Engineer: The target is a bacterial YopX domain-containing protein, or possibly one domain of it, and the binder is a nanobody, numbered sequentially along its chain.

Target: MANSENEPELILEHSIIDEYGNRVSQVIWRVPKSEDKPHGYKYSLAYIVDNERVIGYDNAEGKDDHRHYAGKVQPYEFKGIRLLTIDFMNDIYSYWEKHGEEENTKDRG

Starting nanobody: QVQLVESGGGLVQVGGSLRLSCVVSGSTLGGGSMGWYRQAPGKRREMVADIYSSGDAFYAGSVKGRFTISRDNAKKTSYLQMNNVKPEDTGVYYCRLDTAYDYWGQGTQVTVSS

Modelled complex:
């Protein structure tokens, strides 16, 4: 019997079109803990607007946990998959809060 | 032993077109995304394009409108159609398969000449 903790397990695979017509993609695997992934998760979360990834969270092999937002890449402190998904959704909300204001300004001009 | 083999690289004139291919062997695609990255000398490897198993794709801003990624799941192959190439597109192009683990090809050189 293989220990289930030692085999990769897909725990979330979710891809939807949100109310703005944009792709919200979330893929999370449970993987064996290692030096590369000491918390035991592999993830790739992406928000795609007009065929560009404007928000992302991932921890590709050989790279630490990191966040893509506003064209910048920065370290991310992983505190579990629940907080990961909350942080991701908050970034989507913040993206539209900023861009919604910009769109309203242009429309009123 | 998962292997990703890129092909189709070479010399291309500014404004020209080139099509890269990447074939995956030794694994199923497993619902994974496939992508293309590139690295110019002295620079970090950067994302060029990515495509989900659903067929949804996204691109770096610098190539959007000029490059198109596609995939053939039955052949376990991804393609990068590079149109209207620019000198800045010069670099080594790497194929990626993103599942529970990250798999990379060894790269194929693309050189844009004027």
């Amino acid at each position: 019997m293989a220990n289930s903790e030692n085999e990769p397990e897909l725990i979330l695979e979710h891809s939807i079109i949100d109310e703005y017509g944009n792709r919200v993609s979330q893929v999370i695997w449970r993987v064996p803990k290692s030096e590369d992934k000491p918390h035991g998760y592999k993830y790739s979360l992406a928000y795609i607007v007009d065929n560009e990834r404007v928000i992302g969270y991932d921890n590709a092999e050989g790279k630490d946990d990191h966040r893509h937002y506003a064209g910048k890449v920065q370290p991310y402190e992983f505190k579990g998959i629940r907080l990961l998904t909350i942080d991701f959704m908050n970034d989507i909300y913040s993206y539209w809060e900023k861009h919604g204001e910009e769109e309203n300004t242009k429309d009123r001009g | 032993q998962v292997q990703l083999v890129e092909s189709g690289g070479g010399l291309v004139q500014v404004g020209g077109s080139l099509r890269l291919s990447c074939v995956v062997s030794g694994s199923t695609l497993g619902g994974g995304s496939m992508g293309w990255y590139r690295q110019a000398p002295g620079k970090r490897r950067e994302m060029v394009a990515d495509i989900y198993s659903s067929g949804d794709a996204f691109y770096a801003g610098s190539v959007k409108g000029r490059f198109t990624i596609s995939r053939d799941n039955a052949k376990k192959t991804s393609y990068l159609q590079m149109n209207n190439v620019k000198p800045e597109d010069t670099g080594v192009y790497y194929c990626r398969l993103d599942t529970a683990y990250d798999y990379w090809g060894q790269g194929t050189q693309v050189t844009v000449s004027s």

What is the site like?

Analyst: It is a surface of strands and neighboring loops. The target's strands present hydrophobic Leu10, Val27, Trp29, Ala46 and Ile48, several serines, and charged residues including Arg23 and Lys42. Its loops add Pro8, Asn51, Ala60 and Glu61. All structures and binding outcomes here are computed, with no experimental support.

Engineer: The first trial changes the binder's aspartate 98 to tyrosine and aspartate 102 to alanine, both in CDR3. What happens?

Analyst: Both aspartates form salt bridges with the target's Lys42, and Asp102 also lies against its Ala60 and Glu61. Predicted binding is greatly reduced, and the variant has no reliable placement. Removing both acidic partners of the lysine is a plausible cause, though the substitutions cannot be separated here.

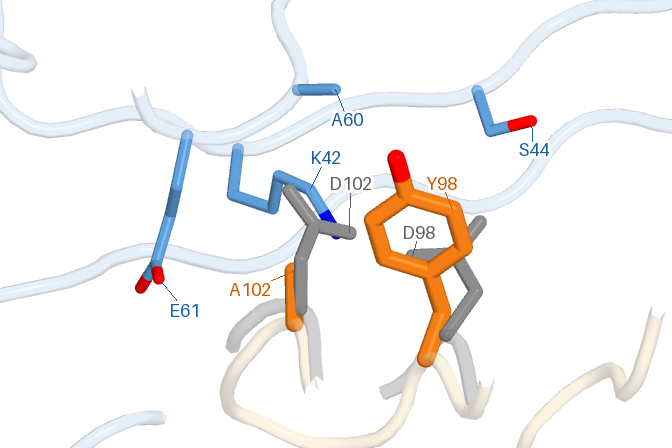
Aspartate 98 to tyrosine and aspartate 102 to alanine, overlaid on the parent pose near target Lys42, Ser44, Ala60 and Glu61, with old side chains gray, new ones orange and target residues blue. Only one of the repeated predictions is pictured each time, with dashes for its possible hydrogen bonds; the discussion ignores those that don't recur across predictions.

Engineer: What about alanine 100 to leucine with tyrosine 101 to aspartate?

Analyst: In CDR3, Ala100 rests against the target's Pro8 and Trp29, and Tyr101 against its Pro8 and Glu61. The pair sharply reduces predicted binding, leaving the pose uncertain. Leucine may crowd its neighbors, or aspartate may be repelled by that glutamate.

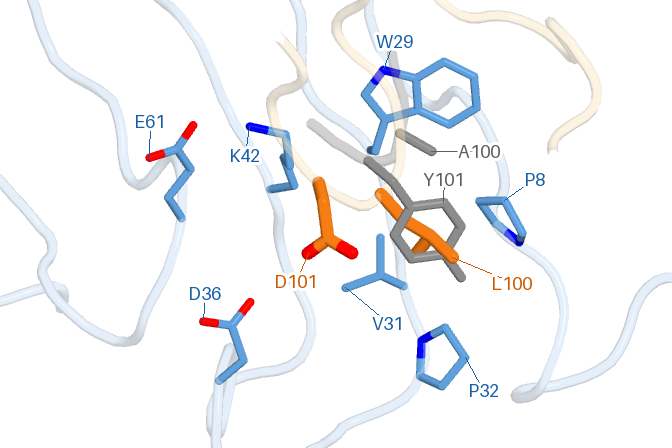
Alanine 100 to leucine and tyrosine 101 to aspartate, near target Pro8, Trp29 and Glu61.

Engineer: And glycine 31 to alanine with tyrosine 101 to lysine?

Analyst: Gly31, in CDR1, only grazes the target's Glu13, while Tyr101 meets its Pro8 and Glu61. Predicted binding is essentially unchanged, so the parent sequence stays. Ala31 now contacts the target's Leu10 and Glu13, but Lys101 finds no lasting partner. A gain in one loop may offset a loss in the other.

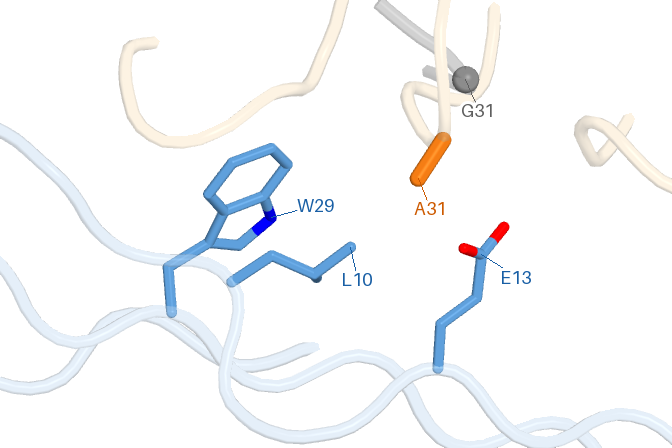
Glycine 31 to alanine, beside target Leu10, Glu13 and Trp29.

Engineer: What does arginine 96 to lysine do?

Analyst: This CDR3 arginine sits near another positive charge, the target's Lys42. The substitution leaves predicted binding about the same and is not kept. Lys96 just brushes the target's Ala60, so it seems to add little while preserving the charge.

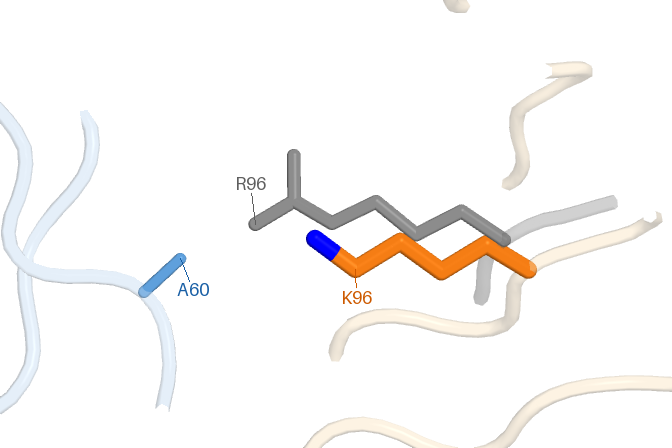
Arginine 96 to lysine, with target Ala60.

Engineer: How about aspartate 56 to glutamine together with tyrosine 101 to lysine?

Analyst: Asp56, in CDR2, forms a salt bridge with the target's Arg23, and Tyr101 lies on its Pro8 and Glu61. Predicted binding is reduced, with no dependable pose. Giving up both the salt bridge and the ring without compensation may explain it, but neither substitution is isolated.

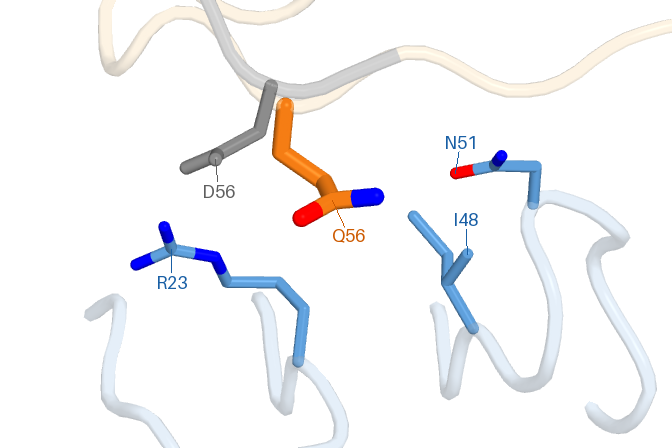
Aspartate 56 to glutamine, near target Arg23, Ile48 and Asn51.

Engineer: Suppose the only substitution is alanine 100 to isoleucine?

Analyst: The alanine's methyl group nestles against the target's Pro8 and Trp29. With isoleucine, predicted binding is greatly reduced and the nanobody's position becomes uncertain. Although these neighbors suit a hydrophobic group, there is probably too little room for a branched one.

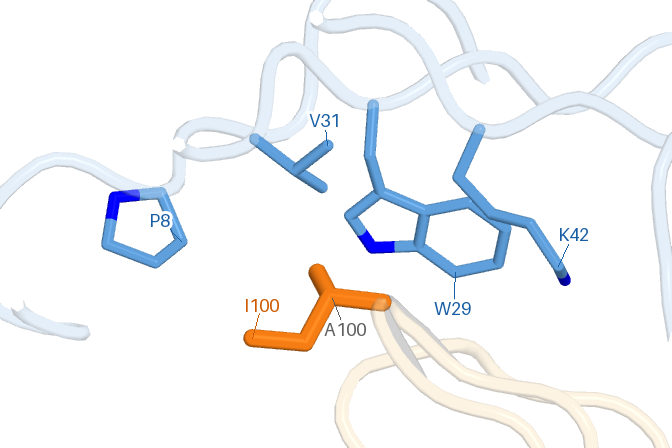
Alanine 100 to isoleucine, among target Pro8, Trp29, Val31 and Lys42.

Engineer: And next door, threonine 99 to tyrosine?

Analyst: Thr99 hydrogen-bonds through its backbone to the target's Lys42. Here predicted binding is reduced, and no clear pose emerges. Tyrosine has the same backbone atoms, so the old contact does not explain this, though a bulky ring might distort the loop.

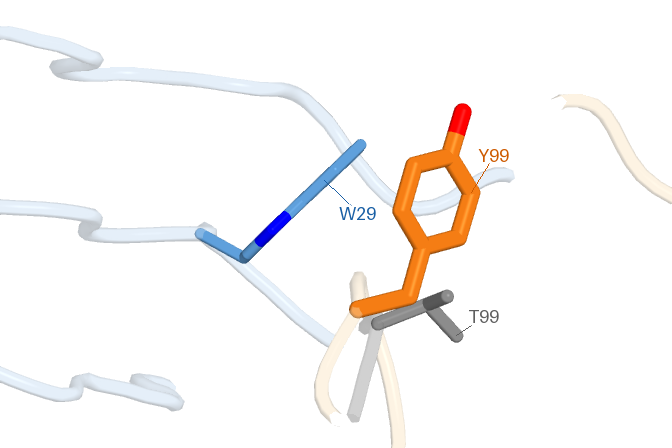
Threonine 99 to tyrosine, beside target Trp29.

Engineer: What comes of arginine 96 to glycine with alanine 100 to proline?

Analyst: Arg96 is close to the target's Lys42, and Ala100 touches its Pro8 and Trp29. A large reduction in predicted binding follows, without a trustworthy pose. Glycine loosens a backbone and proline constrains it, so either could reshape CDR3, outweighing any relief of charge repulsion.

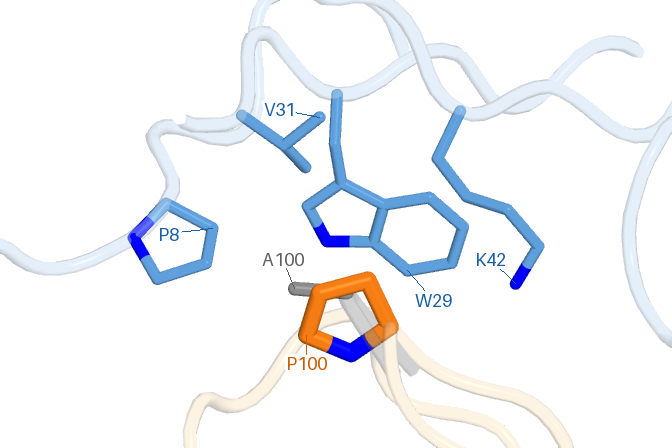
Alanine 100 to proline, near target Pro8, Trp29, Val31 and Lys42.

Engineer: What about aspartate 56 to tryptophan?

Analyst: That removes the salt bridge to the target's Arg23. Predicted binding is effectively unchanged, and the parent sequence stands. Trp56 spreads over the target's Ser15, Ile16, Ile17 and Arg23, while the binder's Ala57 loses a backbone hydrogen bond to target Asn51. Broader packing apparently makes up for the lost polar contacts.

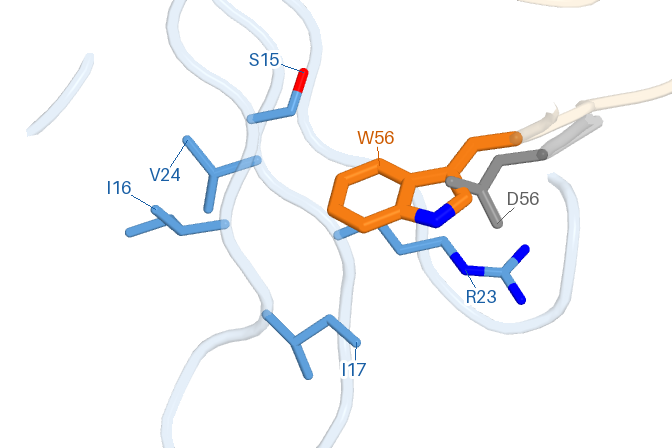
Aspartate 56 to tryptophan, with target Ser15, Ile16, Ile17 and Arg23.

Engineer: How does tyrosine 101 to glycine fare?

Analyst: The tyrosine lies against the target's Pro8 and Glu61. Taking away its side chain reduces predicted binding. Gly101 scarcely reaches the target's Lys42, and the binder's Phe58 loses contact with target Asn51. Lost packing or extra flexibility may be responsible, although the earlier lysine, paired with Ala31, shows that the ring is not always required.

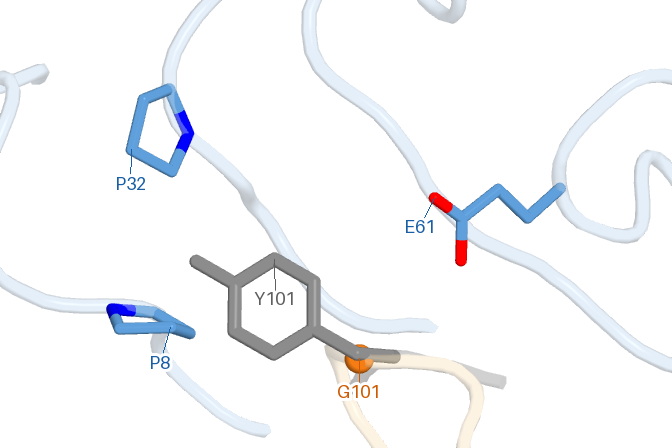
Tyrosine 101 to glycine, near target Pro8, Pro32 and Glu61.

Engineer: And alanine 100 to tryptophan with aspartate 102 to tryptophan?

Analyst: Ala100 meets the target's Pro8 and Trp29. Asp102 pairs with its Lys42 and hydrogen-bonds to the backbone of its Glu61. Predicted binding is severely reduced, and the complex has no settled arrangement. Crowding and the lost polar contacts could both contribute.

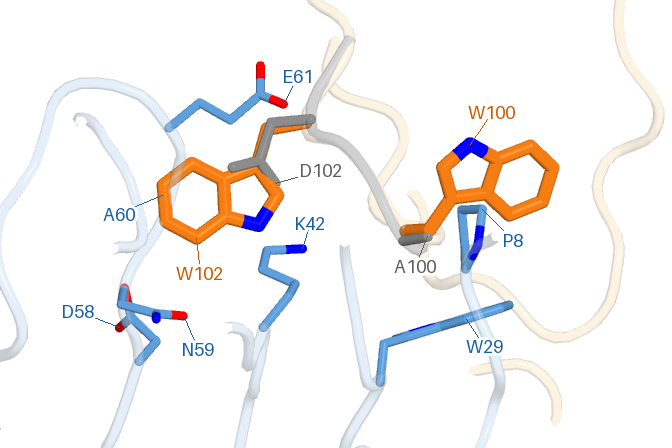
Alanine 100 to tryptophan and aspartate 102 to tryptophan, overlaid on the parent pose near target Pro8, Trp29, Lys42 and Glu61.

Engineer: What does aspartate 102 to lysine do alone?

Analyst: The aspartate sits between opposite target charges, attracted by Lys42 but close to Glu61. Reversing its charge greatly reduces predicted binding and leaves no convincing pose. Its salt bridge and hydrogen bond probably matter more than any repulsion from the glutamate.

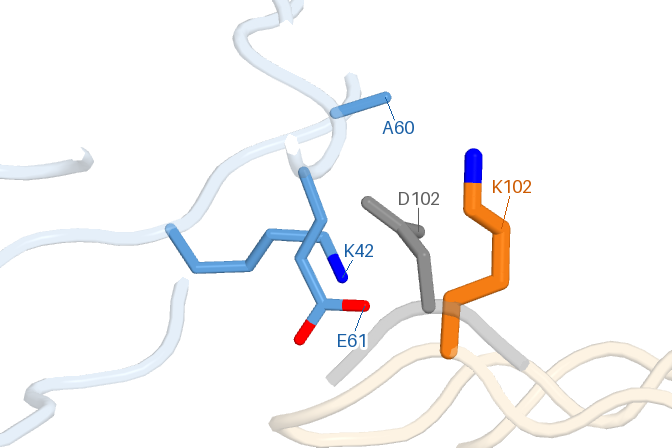
Aspartate 102 to lysine, with target Lys42, Ala60 and Glu61.

Engineer: What about tyrosine 52 to threonine, in CDR2?

Analyst: Tyr52 leans on the target's Ser25 and Ile48. Predicted binding is improved, and this variant becomes the parent sequence. Thr52 makes only a glancing contact with Ser25, so new contacts do not explain the gain. The tyrosine may fit awkwardly here.

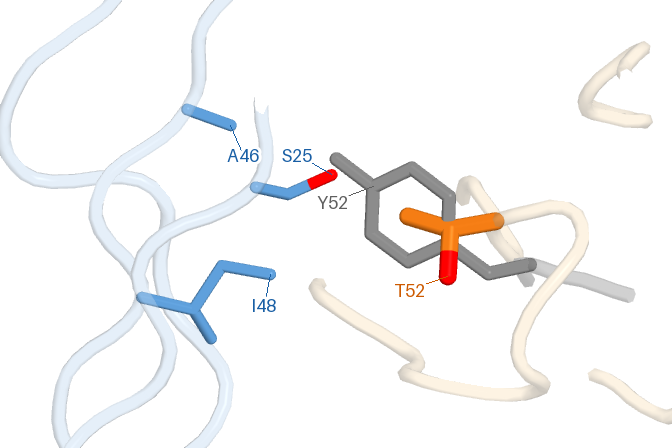
Tyrosine 52 to threonine, near target Ser25, Ala46 and Ile48.

Engineer: On that parent, what does tyrosine 59 to tryptophan do?

Analyst: Tyr59, also in CDR2, touches the target's Asn51, and their backbones share a hydrogen bond. The larger ring reduces predicted binding and is not carried forward. Trp59 keeps those contacts, but the binder's Lys64 slips off Asn51 and its Arg96 comes near the target's Lys42. A small shift in pose may be the cause.

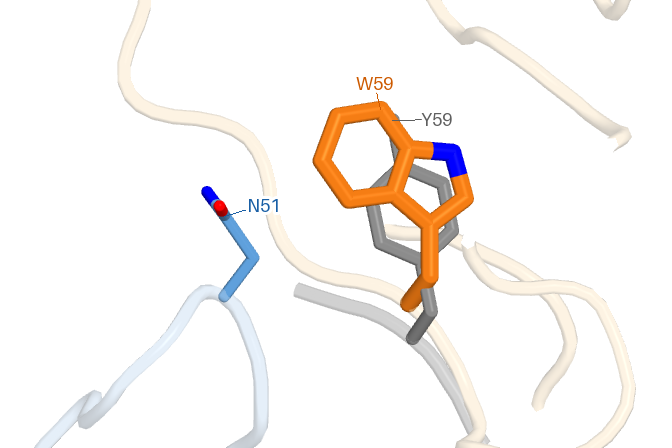
Tyrosine 59 to tryptophan, beside target Asn51.

Engineer: And aspartate 98 to tyrosine by itself?

Analyst: Asp98 forms a salt bridge with the target's Lys42. Predicted binding is reduced by a wide margin, with no reliable pose. The tyrosine is therefore damaging even with Asp102 intact, perhaps because its ring cannot fit where a short polar group meets the lysine.

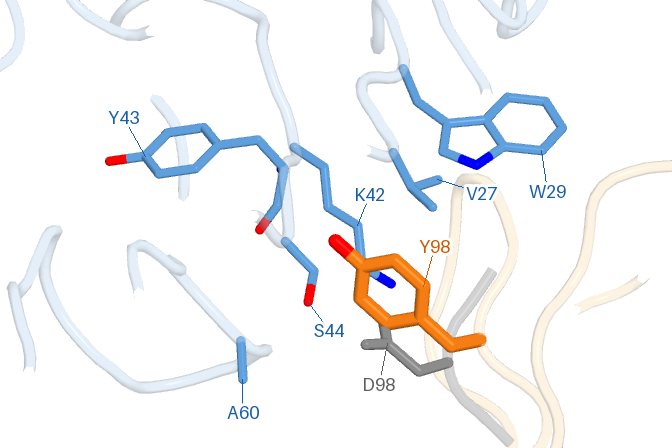
Aspartate 98 to tyrosine, among target Val27, Trp29, Lys42 and Ser44.

Engineer: How about glycine 31 to proline with aspartate 98 to asparagine?

Analyst: In this parent, Gly31 lightly touches the target's Leu10, Glu13, Val27 and Trp29, and Asp98 pairs with its Lys42. Together the substitutions improve predicted binding, and both enter the parent sequence. Pro31 settles against the target's Leu10, Glu13 and Trp29, while Asn98 hydrogen-bonds to its Lys42 and Ser44. The binder's Ser54 also gains a hydrogen bond to target Ser15. Proline may fill space and stiffen CDR1 while asparagine preserves a compact polar fit, but neither can take the credit alone.

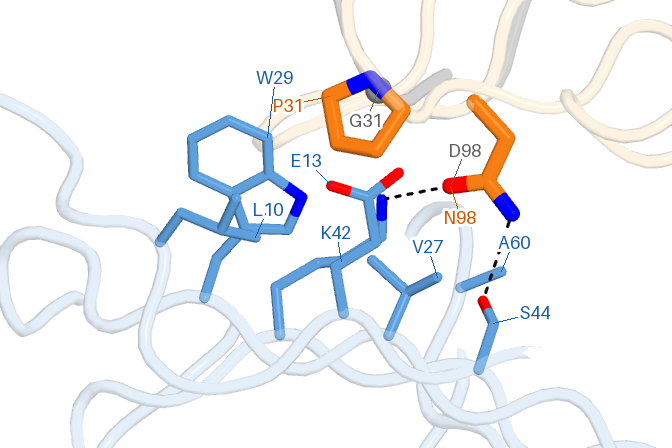
Glycine 31 to proline and aspartate 98 to asparagine, with target Leu10, Glu13, Trp29, Lys42 and Ser44.

Engineer: What happens with threonine 52 to phenylalanine?

Analyst: Thr52 only skims the target's Ser25 and Ile48. Phenylalanine improves predicted binding and is kept. Its ring covers the target's Ser25, Val27, Ser44 and Ala46. The binder's Pro31 gains a backbone hydrogen bond to target Trp29, and its Asp56 bonds to target Ser15 and Ser25, though its Ala57 and Phe58 lose contacts with target Asn51. This patch may welcome a ring without tyrosine's hydroxyl, but the two rings appear in different backgrounds.

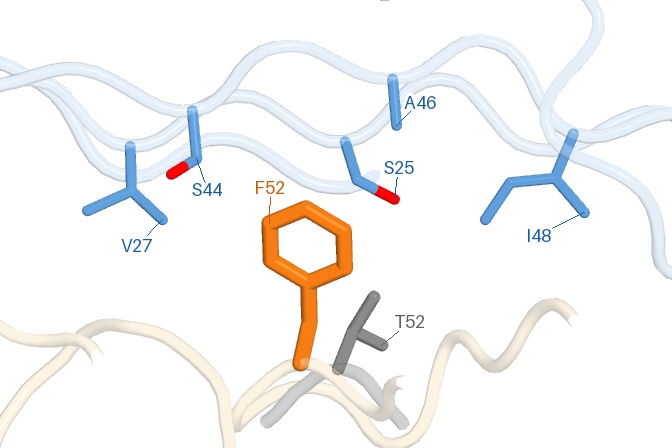
Threonine 52 to phenylalanine, with target Ser25, Val27, Ser44, Ala46 and Ile48.

Engineer: Which design is best overall?

Analyst: That last one, with glycine 31 to proline, tyrosine 52 to phenylalanine and aspartate 98 to asparagine. Its predicted binding is greatly improved over the start, and its interface is modelled with confidence.

Final nanobody: QVQLVESGGGLVQVGGSLRLSCVVSGSTLGPGSMGWYRQAPGKRREMVADIFSSGDAFYAGSVKGRFTISRDNAKKTSYLQMNNVKPEDTGVYYCRLNTAYDYWGQGTQVTVSS

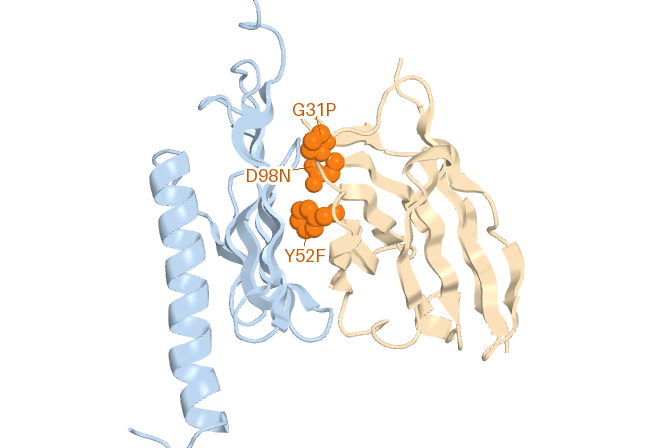
The final complex, with the target pale blue, the binder pale orange and side chains that differ from the start as orange spheres.

Engineer: So what does this target want from a binder?

Analyst: The predictions favor phenylalanine at binder position 52, over the target's Val27 and Ala46, and proline at 31, against its Leu10 and Trp29, together with asparagine at 98. The target's Lys42 is best served by short polar partners: the binder's Asn98, Asp102 and Thr99 backbone. Position 100 favors little alanine against target Pro8 and Trp29, with tyrosine at 101 alongside.

In CDR2, aspartate at 56 suits the target's Arg23, although tryptophan is tolerated. The binder's Phe58, Tyr59 and framework Lys64 hold the target stretch from Ile48 to Arg53. The predictions argue against tyrosine at 98 or 99, larger side chains at 100, glycine at 101, a positive charge at 102 and tryptophan at 59.